# Redesigning a nanobody against a WYL domain

The surface this nanobody covers is a patch of β-strands and neighbouring loops on a WYL domain-containing protein from Bacillaceae. Structures and binding effects here are all model predictions, so experiments might show something different.

Target sequence, possibly one domain of the protein: MNSTFKCCLEQQTPVEIIYLAANGHITQRTILIKGINGHTVRARCLLRNQERTFKLNHILAARMVKGRRTESA

Starting nanobody: EVQLVESGGGVVQPGGSLRLSCAASGSISNIKAMAWYRQAPGKQRELVALIFGDWPEHSADSVKGRFTISRVNAKDTVYLQMNSLRPEDTALYYCYMSIREYDHDYSYWGQGTLVTVSS

Predicted starting complex, target first:
């Protein structure tokens, strides 16, 4: 997972993640990574065009996005 | 309104197996996530296993290799096969389902089914 994030940061490739929020909700987000610290990922959430910080141990899965995210998927 | 109904909980000896099931009692479309959570006495609720869309299945490290989440085709039913049960797996197990419509997430929780692992 960390190697995927480093690659996406270097290449500025969007990544889809499954994120476990603090309230226990599970969401899918498409993010553009801006920085990686040992415990967190700073990224722009592309749906809402907002920067957010994500806890690495709350990212359940990640994958690179080839194209634009669709809302009906 | 949608209600999630869990079943399959009970008392089992260490090393035993149980299969939990969860079904929606109402109309749900566009389910993106199906999951099982558990809450042991005095502990926070924790995610146990997850199916999210076309992603690979996810399990907590504490249950990897022992628990398997699965989904029935064409139905909004999710199962948790629990093998090699241990006393620390004793908890109230909750079903979770979510949908994503447009830019909103809607989540549904079951009432829980009790699993007790003891000699």
């Amino acid at each position: 997972m960390n190697s995927t994030f480093k690659c996406c940061l270097e290449q500025q490739t969007p990544v889809e993640i499954i994120y476990l929020a603090a309230n226990g909700h599970i969401t899918q987000r498409t993010i553009l990574i801006k920085g990686i610290n040992g415990h967190t990922v700073r990224a722009r959430c592309l749906l809402r065009n907002q920067e957010r910080t994500f806890k690495l141990n709350h990212i359940l899965a990640a994958r690179m996005v080839k194209g634009r995210r669709t809302e009906s998927a | 309104e949608v209600q999630l109904v869990e079943s399959g909980g009970g008392v089992v000896q260490p090393g035993g197996s149980l299969r939990l099931s969860c079904a929606a009692s109402g109309s749900i479309s566009n389910i993106k996530a199906m999951a099982w959570y558990r809450q042991a006495p005095g502990k926070q609720r924790e995610l146990v296993a997850l199916i999210f869309g076309d992603w690979p299945e996810h399990s907590a490290d504490s249950v990897k290799g022992r628990f398997t989440i699965s989904r029935v085709n064409a139905k909004d039913t999710v199962y948790l096969q629990m093998n090699s049960l241990r006393p620390e797996d004793t908890a109230l197990y909750y079903c979770y389902m979510s949908i994503r419509e447009y830019d909103h997430d809607y989540s549904y929780w079951g009432q829980g089914t009790l699993v007790t692992v003891s000699s």

Numbering runs sequentially along each chain, not by an antibody scheme. The target's strands present hydrophobic Ile18, Ile26 and Leu60 alongside polar His25, Gln28 and Arg63, while a loop carries Leu47 and Arg48. Each trial is compared with the parent sequence, the best design up to that point.

## Trial 1

What happens if we change the binder's glutamate 57 to isoleucine, histidine 58 to tyrosine and histidine 104 to glutamate?

Prediction: The modelled interface improves, and this becomes the parent sequence. In CDR2, Tyr58 rests on the target's Leu60 as histidine did, and its larger ring may cover leucine better. Positions 57 and 104 make no lasting contact before or after, while the binder's Tyr96 newly meets the target's His25. No single substitution can take the credit.

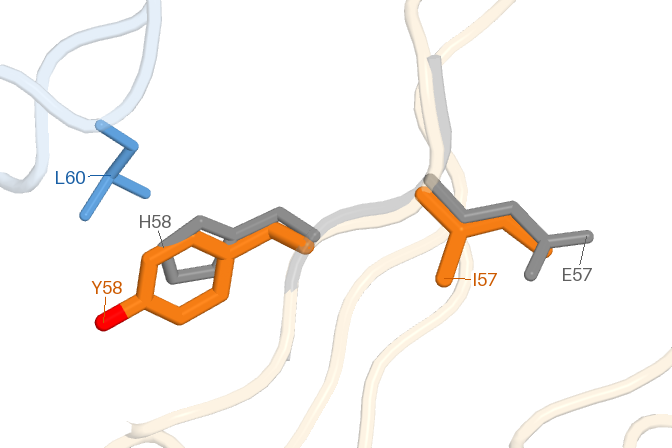
Histidine 58 to tyrosine and glutamate 57 to isoleucine near Leu60, with old side chains gray, new ones orange and target residues blue. The close-ups each come from a single predicted structure, whose polar contacts are dashed; some don't hold up in repeat predictions, and the text doesn't count them.

## Trial 2

How does arginine 100 to methionine, in CDR3, fare?

Prediction: Predicted affinity holds about level, so the parent stays. Arginine only grazes the target's Leu47, and methionine only grazes its Gln28. The binder's Asp103 gains contact with that leucine and a salt bridge to Arg48, yet these bring no net benefit.

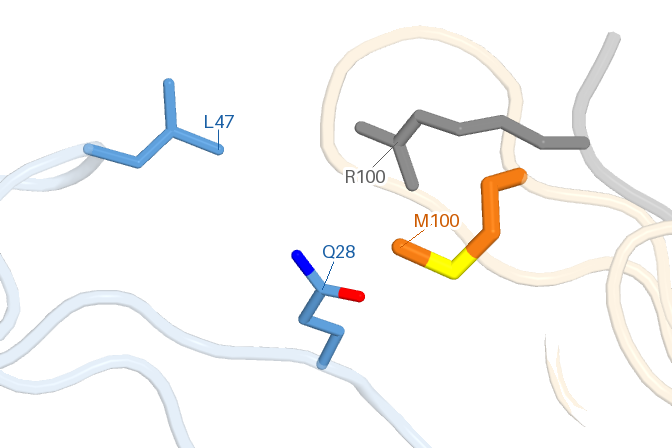
Arginine 100 to methionine, with the target's Gln28 and Leu47.

## Trial 3

What follows from aspartate 54 to serine, tyrosine 58 to serine and tyrosine 96 to tryptophan?

Prediction: The modelled interface deteriorates sharply, and the variant is dropped. It cannot be placed reliably, so we reason from the parent. There, Asp54 pairs with the target's Arg63, Tyr58 covers Leu60, and Tyr96 in CDR3 hydrogen-bonds to the Ile26 backbone. The serines give up a charge and a ring, and tryptophan lacks tyrosine's hydroxyl. Any of these could matter.

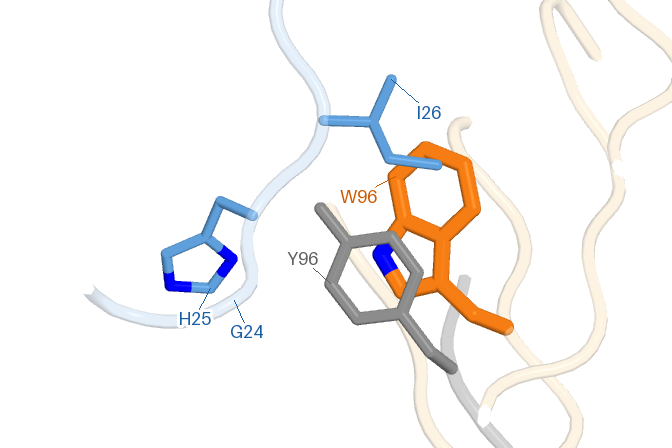
Tyrosine 96 to tryptophan, with the target's Gly24, His25 and Ile26.

## Trial 4

Suppose we change alanine 35 to leucine, phenylalanine 52 to threonine and tryptophan 55 to arginine?

Prediction: Predicted affinity falls steeply, with no trustworthy pose, and we keep the parent. Its CDR2 rings spread widely over the target: Phe52 across Ile18 and Ile26 through Gln28, and Trp55 across Glu16 through Ile18, Gln28, and Ala61 through Arg63. Losing both probably uncovers much of this surface. Leucine also adds bulk in CDR1, where alanine just reaches the target's Ile26.

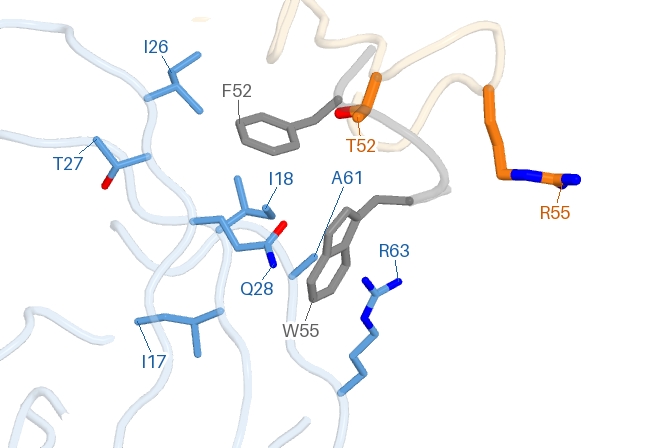
Tryptophan 55 to arginine and phenylalanine 52 to threonine, laid onto the earlier pose near the target's Ile18, Ile26, Gln28 and Arg63.

## Trial 5

What about alanine 35 to methionine with serine 107 to arginine?

Prediction: The modelled interface deteriorates, and neither is kept. Met35 presses on the target's Ile26, and Arg107 in CDR3 adds a hydrogen bond to His25, which serine only lay against. But the binder's framework residues Tyr37 and Leu47 both lose Ile26, and Tyr37 also loses Leu20. The added bulk may displace useful neighbours.

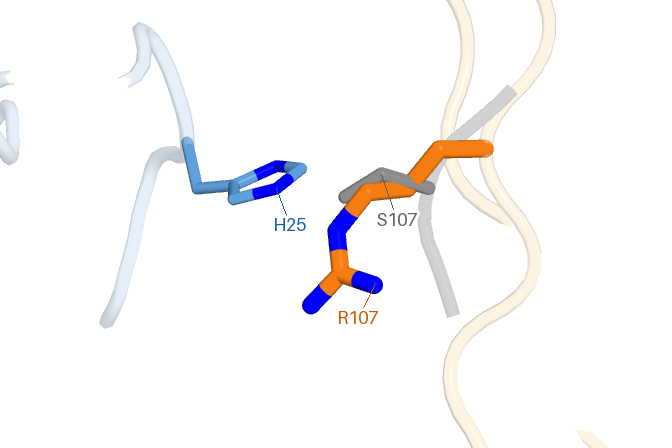
Serine 107 to arginine, with the target's His25.

## Trial 6

Where do phenylalanine 52 to tyrosine and isoleucine 99 to arginine take us?

Prediction: Predicted affinity rises, and both enter the parent sequence. Tyr52 keeps all of phenylalanine's packing and adds a hydrogen bond to the target's Gln28 backbone, as its hydroxyl allows. Position 99 makes no stable contact either way, though the binder's Asp103 now meets the target's Leu47. Tyrosine is the likelier cause, but it is not tested alone.

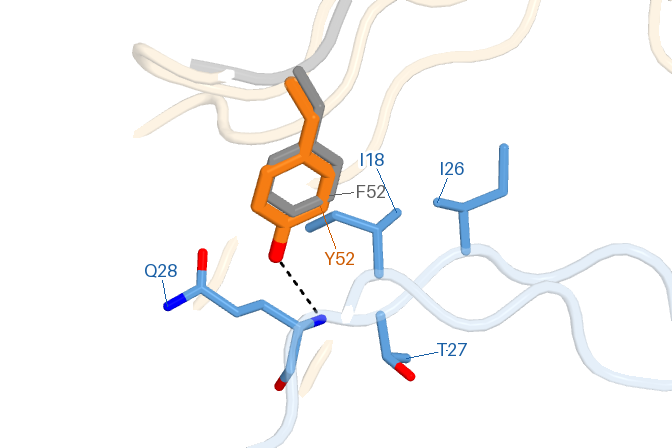
Phenylalanine 52 to tyrosine, with the target's Ile18, Ile26, Thr27 and Gln28.

## Trial 7

How does CDR3 respond to serine 98 to threonine and serine 107 to arginine?

Prediction: Predicted affinity falls, leaving the parent in place. Thr98 loses serine's faint touch on the target's Ile26, and Arg107 merely brushes His25. The binder's Tyr96 stops packing against both, and Tyr37 leaves Leu20. Arginine 107 appears in two setbacks, which casts suspicion on it, although each includes another substitution.

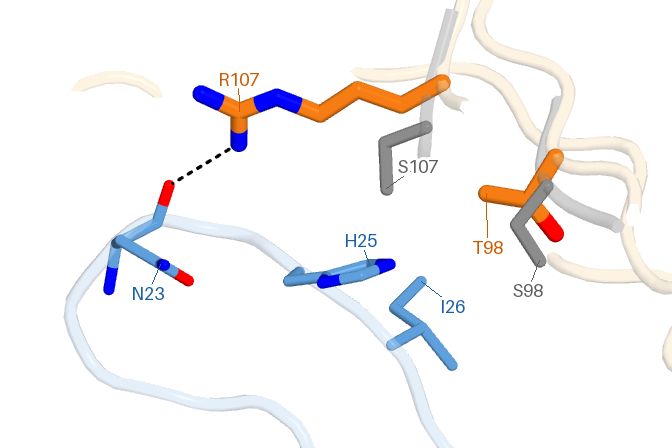
Serine 107 to arginine and serine 98 to threonine, with the target's Asn23, His25 and Ile26.

## Trial 8

What does serine 107 to histidine do by itself?

Prediction: The modelled interface improves, giving a new parent sequence. His107 both lies against the target's His25 and hydrogen-bonds to it, and the binder's Tyr37 gains packing on Gly24. Here the credit belongs to one substitution. A compact ring plausibly fits this spot without disturbing its neighbours, as the longer arginine may do.

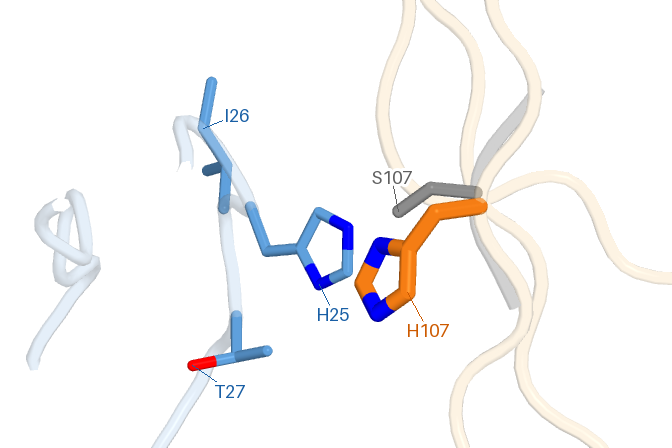
Serine 107 to histidine, with the target's His25, Ile26 and Thr27.

## Trial 9

Now take leucine 50 to methionine and tryptophan 55 to glutamate: what results?

Prediction: A large fall in predicted affinity rules this pair out, and the binder's position becomes uncertain. In the parent, Leu50 in CDR2 sits on the target's Ile26, and methionine is at least similarly hydrophobic. Glutamate seems the greater disruption, replacing a broad ring with a negative charge near the target's Ile18 and Glu16.

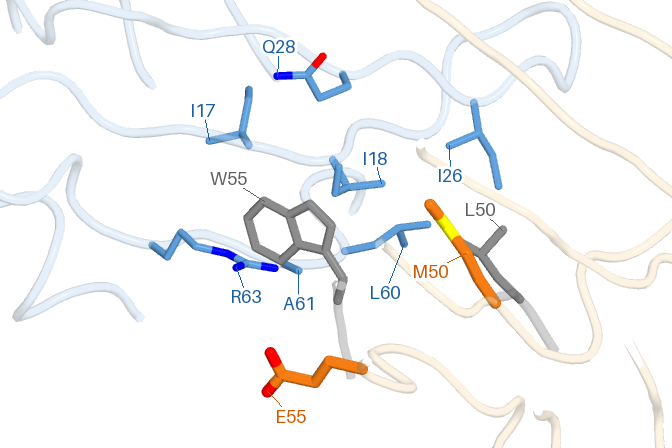
Tryptophan 55 to glutamate and leucine 50 to methionine, with the target's Ile18, Ile26, Gln28 and Arg63.

## Trial 10

What comes of tyrosine 96 to glutamine and aspartate 105 to threonine?

Prediction: The modelled interface deteriorates greatly, so the parent stands. Gln96 hydrogen-bonds to the target's Gly24 backbone instead of Ile26 and loses the ring's packing on His25 and Ile26. Thr105 only skims Thr27, where aspartate packed. The binder's Tyr37 and Trp109 also lose packing around Gly24. A substitute hydrogen bond apparently cannot offset so much lost surface.

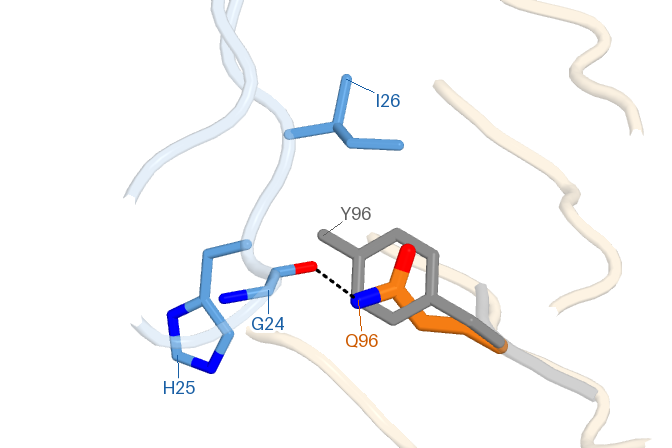
Tyrosine 96 to glutamine, with the target's Gly24, His25 and Ile26.

## Trial 11

How does CDR2 take leucine 50 to isoleucine, tyrosine 52 to serine and aspartate 54 to phenylalanine?

Prediction: Predicted affinity drops far below the parent's, no dependable pose emerges, and nothing is kept. Serine is probably too small to span the target's Ile18 and Ile26 as Tyr52 does. Phenylalanine cannot form a salt bridge with Arg63, and isoleucine reshapes another contact with Ile26.

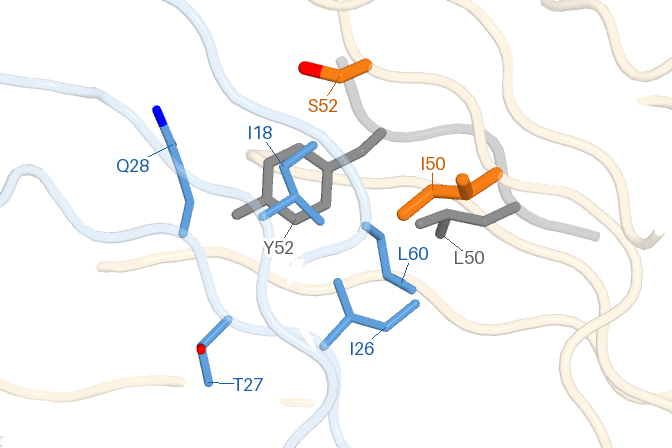
Tyrosine 52 to serine and leucine 50 to isoleucine, with the target's Ile18, Ile26, Gln28 and Leu60.

## Trial 12

What is the effect of alanine 33 to glycine, in CDR1?

Prediction: The modelled interface is essentially unchanged, and we retain alanine. Neither residue stays in touch with the target, so removing the methyl group probably costs little.

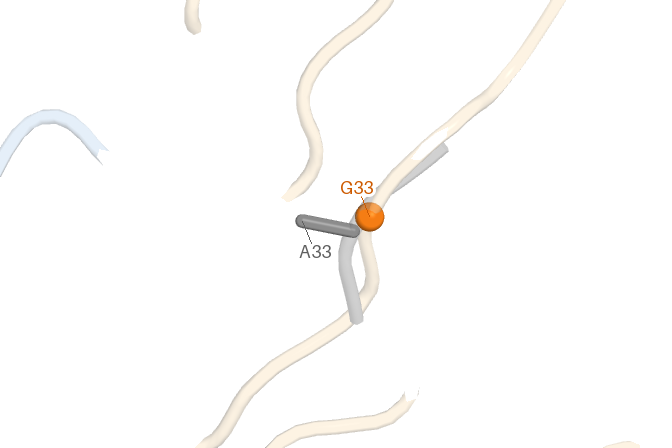
Alanine 33 to glycine, with no target residue near enough to draw.

## Trial 13

What if we combine tyrosine 52 to histidine, arginine 100 to tyrosine and aspartate 105 to serine?

Prediction: Predicted affinity falls, and the parent remains. His52 keeps the target's Ile18 and Gln28 but loses Ile26, Thr27 and the backbone hydrogen bond. Ser105 lets go of Thr27, and the binder's Glu104 loses a salt bridge it has formed with Arg48. Tyr100 adds hydrogen bonds to the Ile26 and Gln28 backbone, apparently too little to compensate.

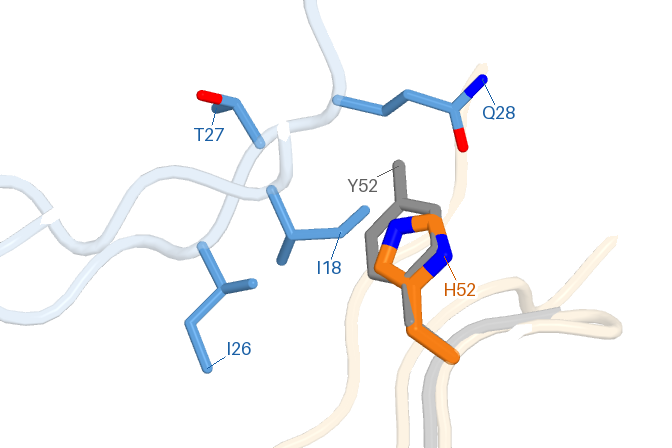
Tyrosine 52 to histidine, with the target's Ile18, Ile26, Thr27 and Gln28.

## Trial 14

How do serine 98 to phenylalanine and aspartate 103 to leucine compare with the parent?

Prediction: The modelled interface deteriorates severely, and both are discarded. Phe98 hardly reaches the target's Ile26, much like serine, and Leu103 keeps aspartate's packing on the target's Leu47 and its backbone hydrogen bond to Arg48. Nearby, the binder's Glu104 loses Arg48 and Asp105 loses Thr27. CDR3 may shift, but the contacts do not fully explain so large a drop.

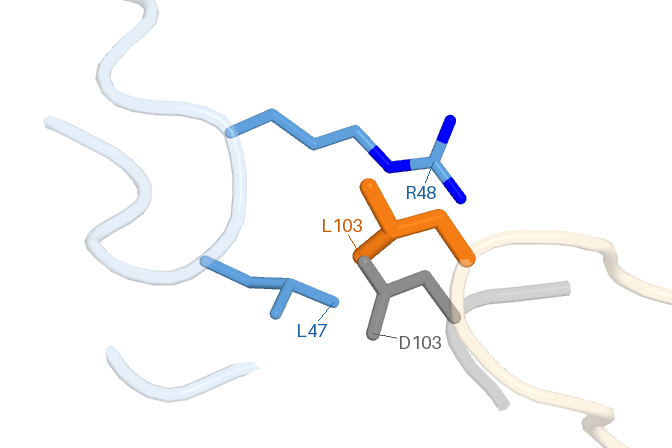
Aspartate 103 to leucine, with the target's Leu47 and Arg48.

## Trial 15

What should we expect from tyrosine 52 to histidine, tryptophan 55 to tyrosine and aspartate 103 to isoleucine?

Prediction: Predicted affinity falls a long way, so we stay with the parent. Tyr55 holds none of tryptophan's contacts, and His52 again keeps only the target's Ile18 and Gln28. Ile103 preserves aspartate's contacts and the binder's Ile57 reaches Ile18, but the Asp54 salt bridge and some framework packing disappear. Simply having rings at 52 and 55 seems insufficient.

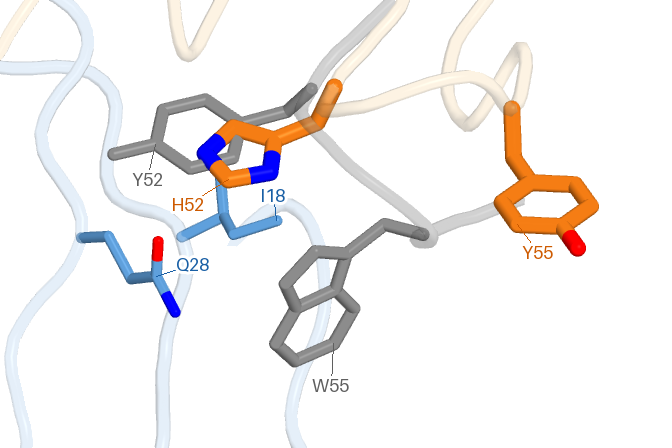
Tryptophan 55 to tyrosine and tyrosine 52 to histidine near the target's Ile18 and Gln28, with the old binder laid onto the new pose.

## Trial 16

And tyrosine 52 to asparagine, tryptophan 55 to aspartate and tyrosine 58 to serine?

Prediction: The modelled interface deteriorates drastically, with no convincing placement, and the variant is set aside. Three CDR2 rings become small polar groups, which are unlikely to cover the target's Ile18, Ile26 and Leu60.

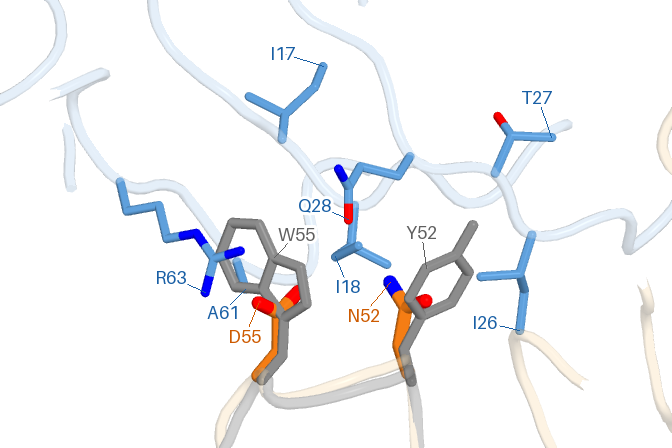
Tryptophan 55 to aspartate and tyrosine 52 to asparagine, laid onto the earlier pose near the target's Ile18, Ile26, Gln28 and Arg63.

## Trial 17

What happens with tryptophan 55 to glutamine, tyrosine 96 to valine and arginine 100 to glutamate?

Prediction: Predicted affinity plunges and the pose is unresolved, so the parent carries on. Glutamine might mimic Trp55's hydrogen bond to the target's Gln28, but hardly its broad packing. Valine lacks Tyr96's ring and hydroxyl. Arg100 only grazes Gln28, making it a less obvious cause, though its charge is reversed.

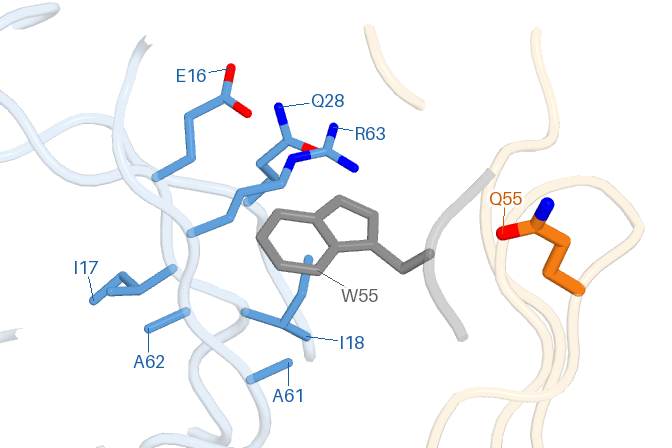
Tryptophan 55 to glutamine, laid onto the earlier pose near the target's Glu16, Ile18, Gln28 and Arg63.

## Trial 18

Where do glutamate 104 to tyrosine and histidine 107 to phenylalanine leave us?

Prediction: Predicted affinity stays about the same, and the parent is retained. Tyr104 gives up the salt bridge and only brushes the target's Arg48. Phe107 loses the hydrogen bond to His25 but packs against both His25 and Thr27. Either those polar contacts contribute little, or the extra packing offsets their loss.

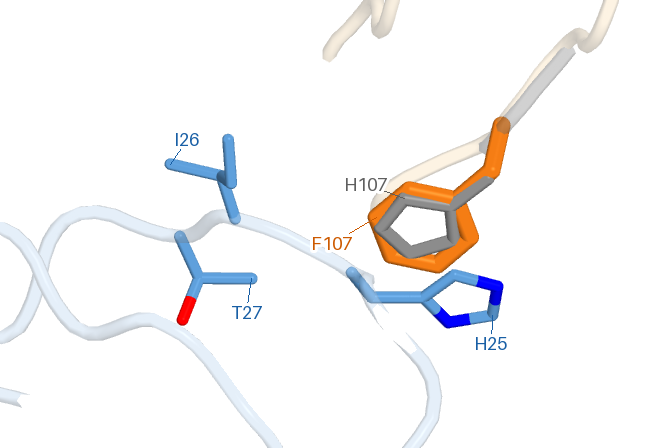
Histidine 107 to phenylalanine, with the target's His25, Ile26 and Thr27.

## What this target wants from a binder

The best design comes from trial 8 and carries Tyr52, Ile57, Tyr58, Arg99, Glu104 and His107. Its interface is confidently modelled, and its predicted affinity is far above that of the start.

Final nanobody: EVQLVESGGGVVQPGGSLRLSCAASGSISNIKAMAWYRQAPGKQRELVALIYGDWPIYSADSVKGRFTISRVNAKDTVYLQMNSLRPEDTALYYCYMSRREYDEDYHYWGQGTLVTVSS

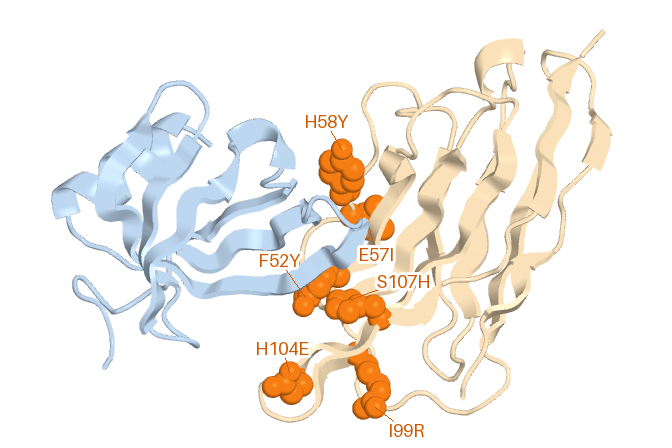
The final complex, with the target pale blue, the binder pale orange and side chains that differ from the start as orange spheres.

The predictions favor large aromatic side chains over the target's strands: Trp55 across Ile18 and Ala61 through Arg63, Tyr58 on Leu60, and Tyr52 and Tyr96 packing on Ile26 while hydrogen-bonding to that strand's backbone. They also favor a compact ring at binder position 107 against the target's His25, with histidine the best supported.

Around this core, the favored design keeps the binder's Tyr37, Leu47 and Leu50 on the target's Ile26, Asp54 paired with Arg63, and Asp103 through Asp105 near the target's Leu47, Arg48 and Thr27.

The predictions discourage replacing Trp55 or Tyr96, shrinking position 52, adding bulk at 35 or 98, making 103 hydrophobic and placing arginine at 107. These warnings all come from combined substitutions, so individual blame is uncertain. Across the trials, a new hydrogen bond tends to accompany improvement only when the existing packing survives.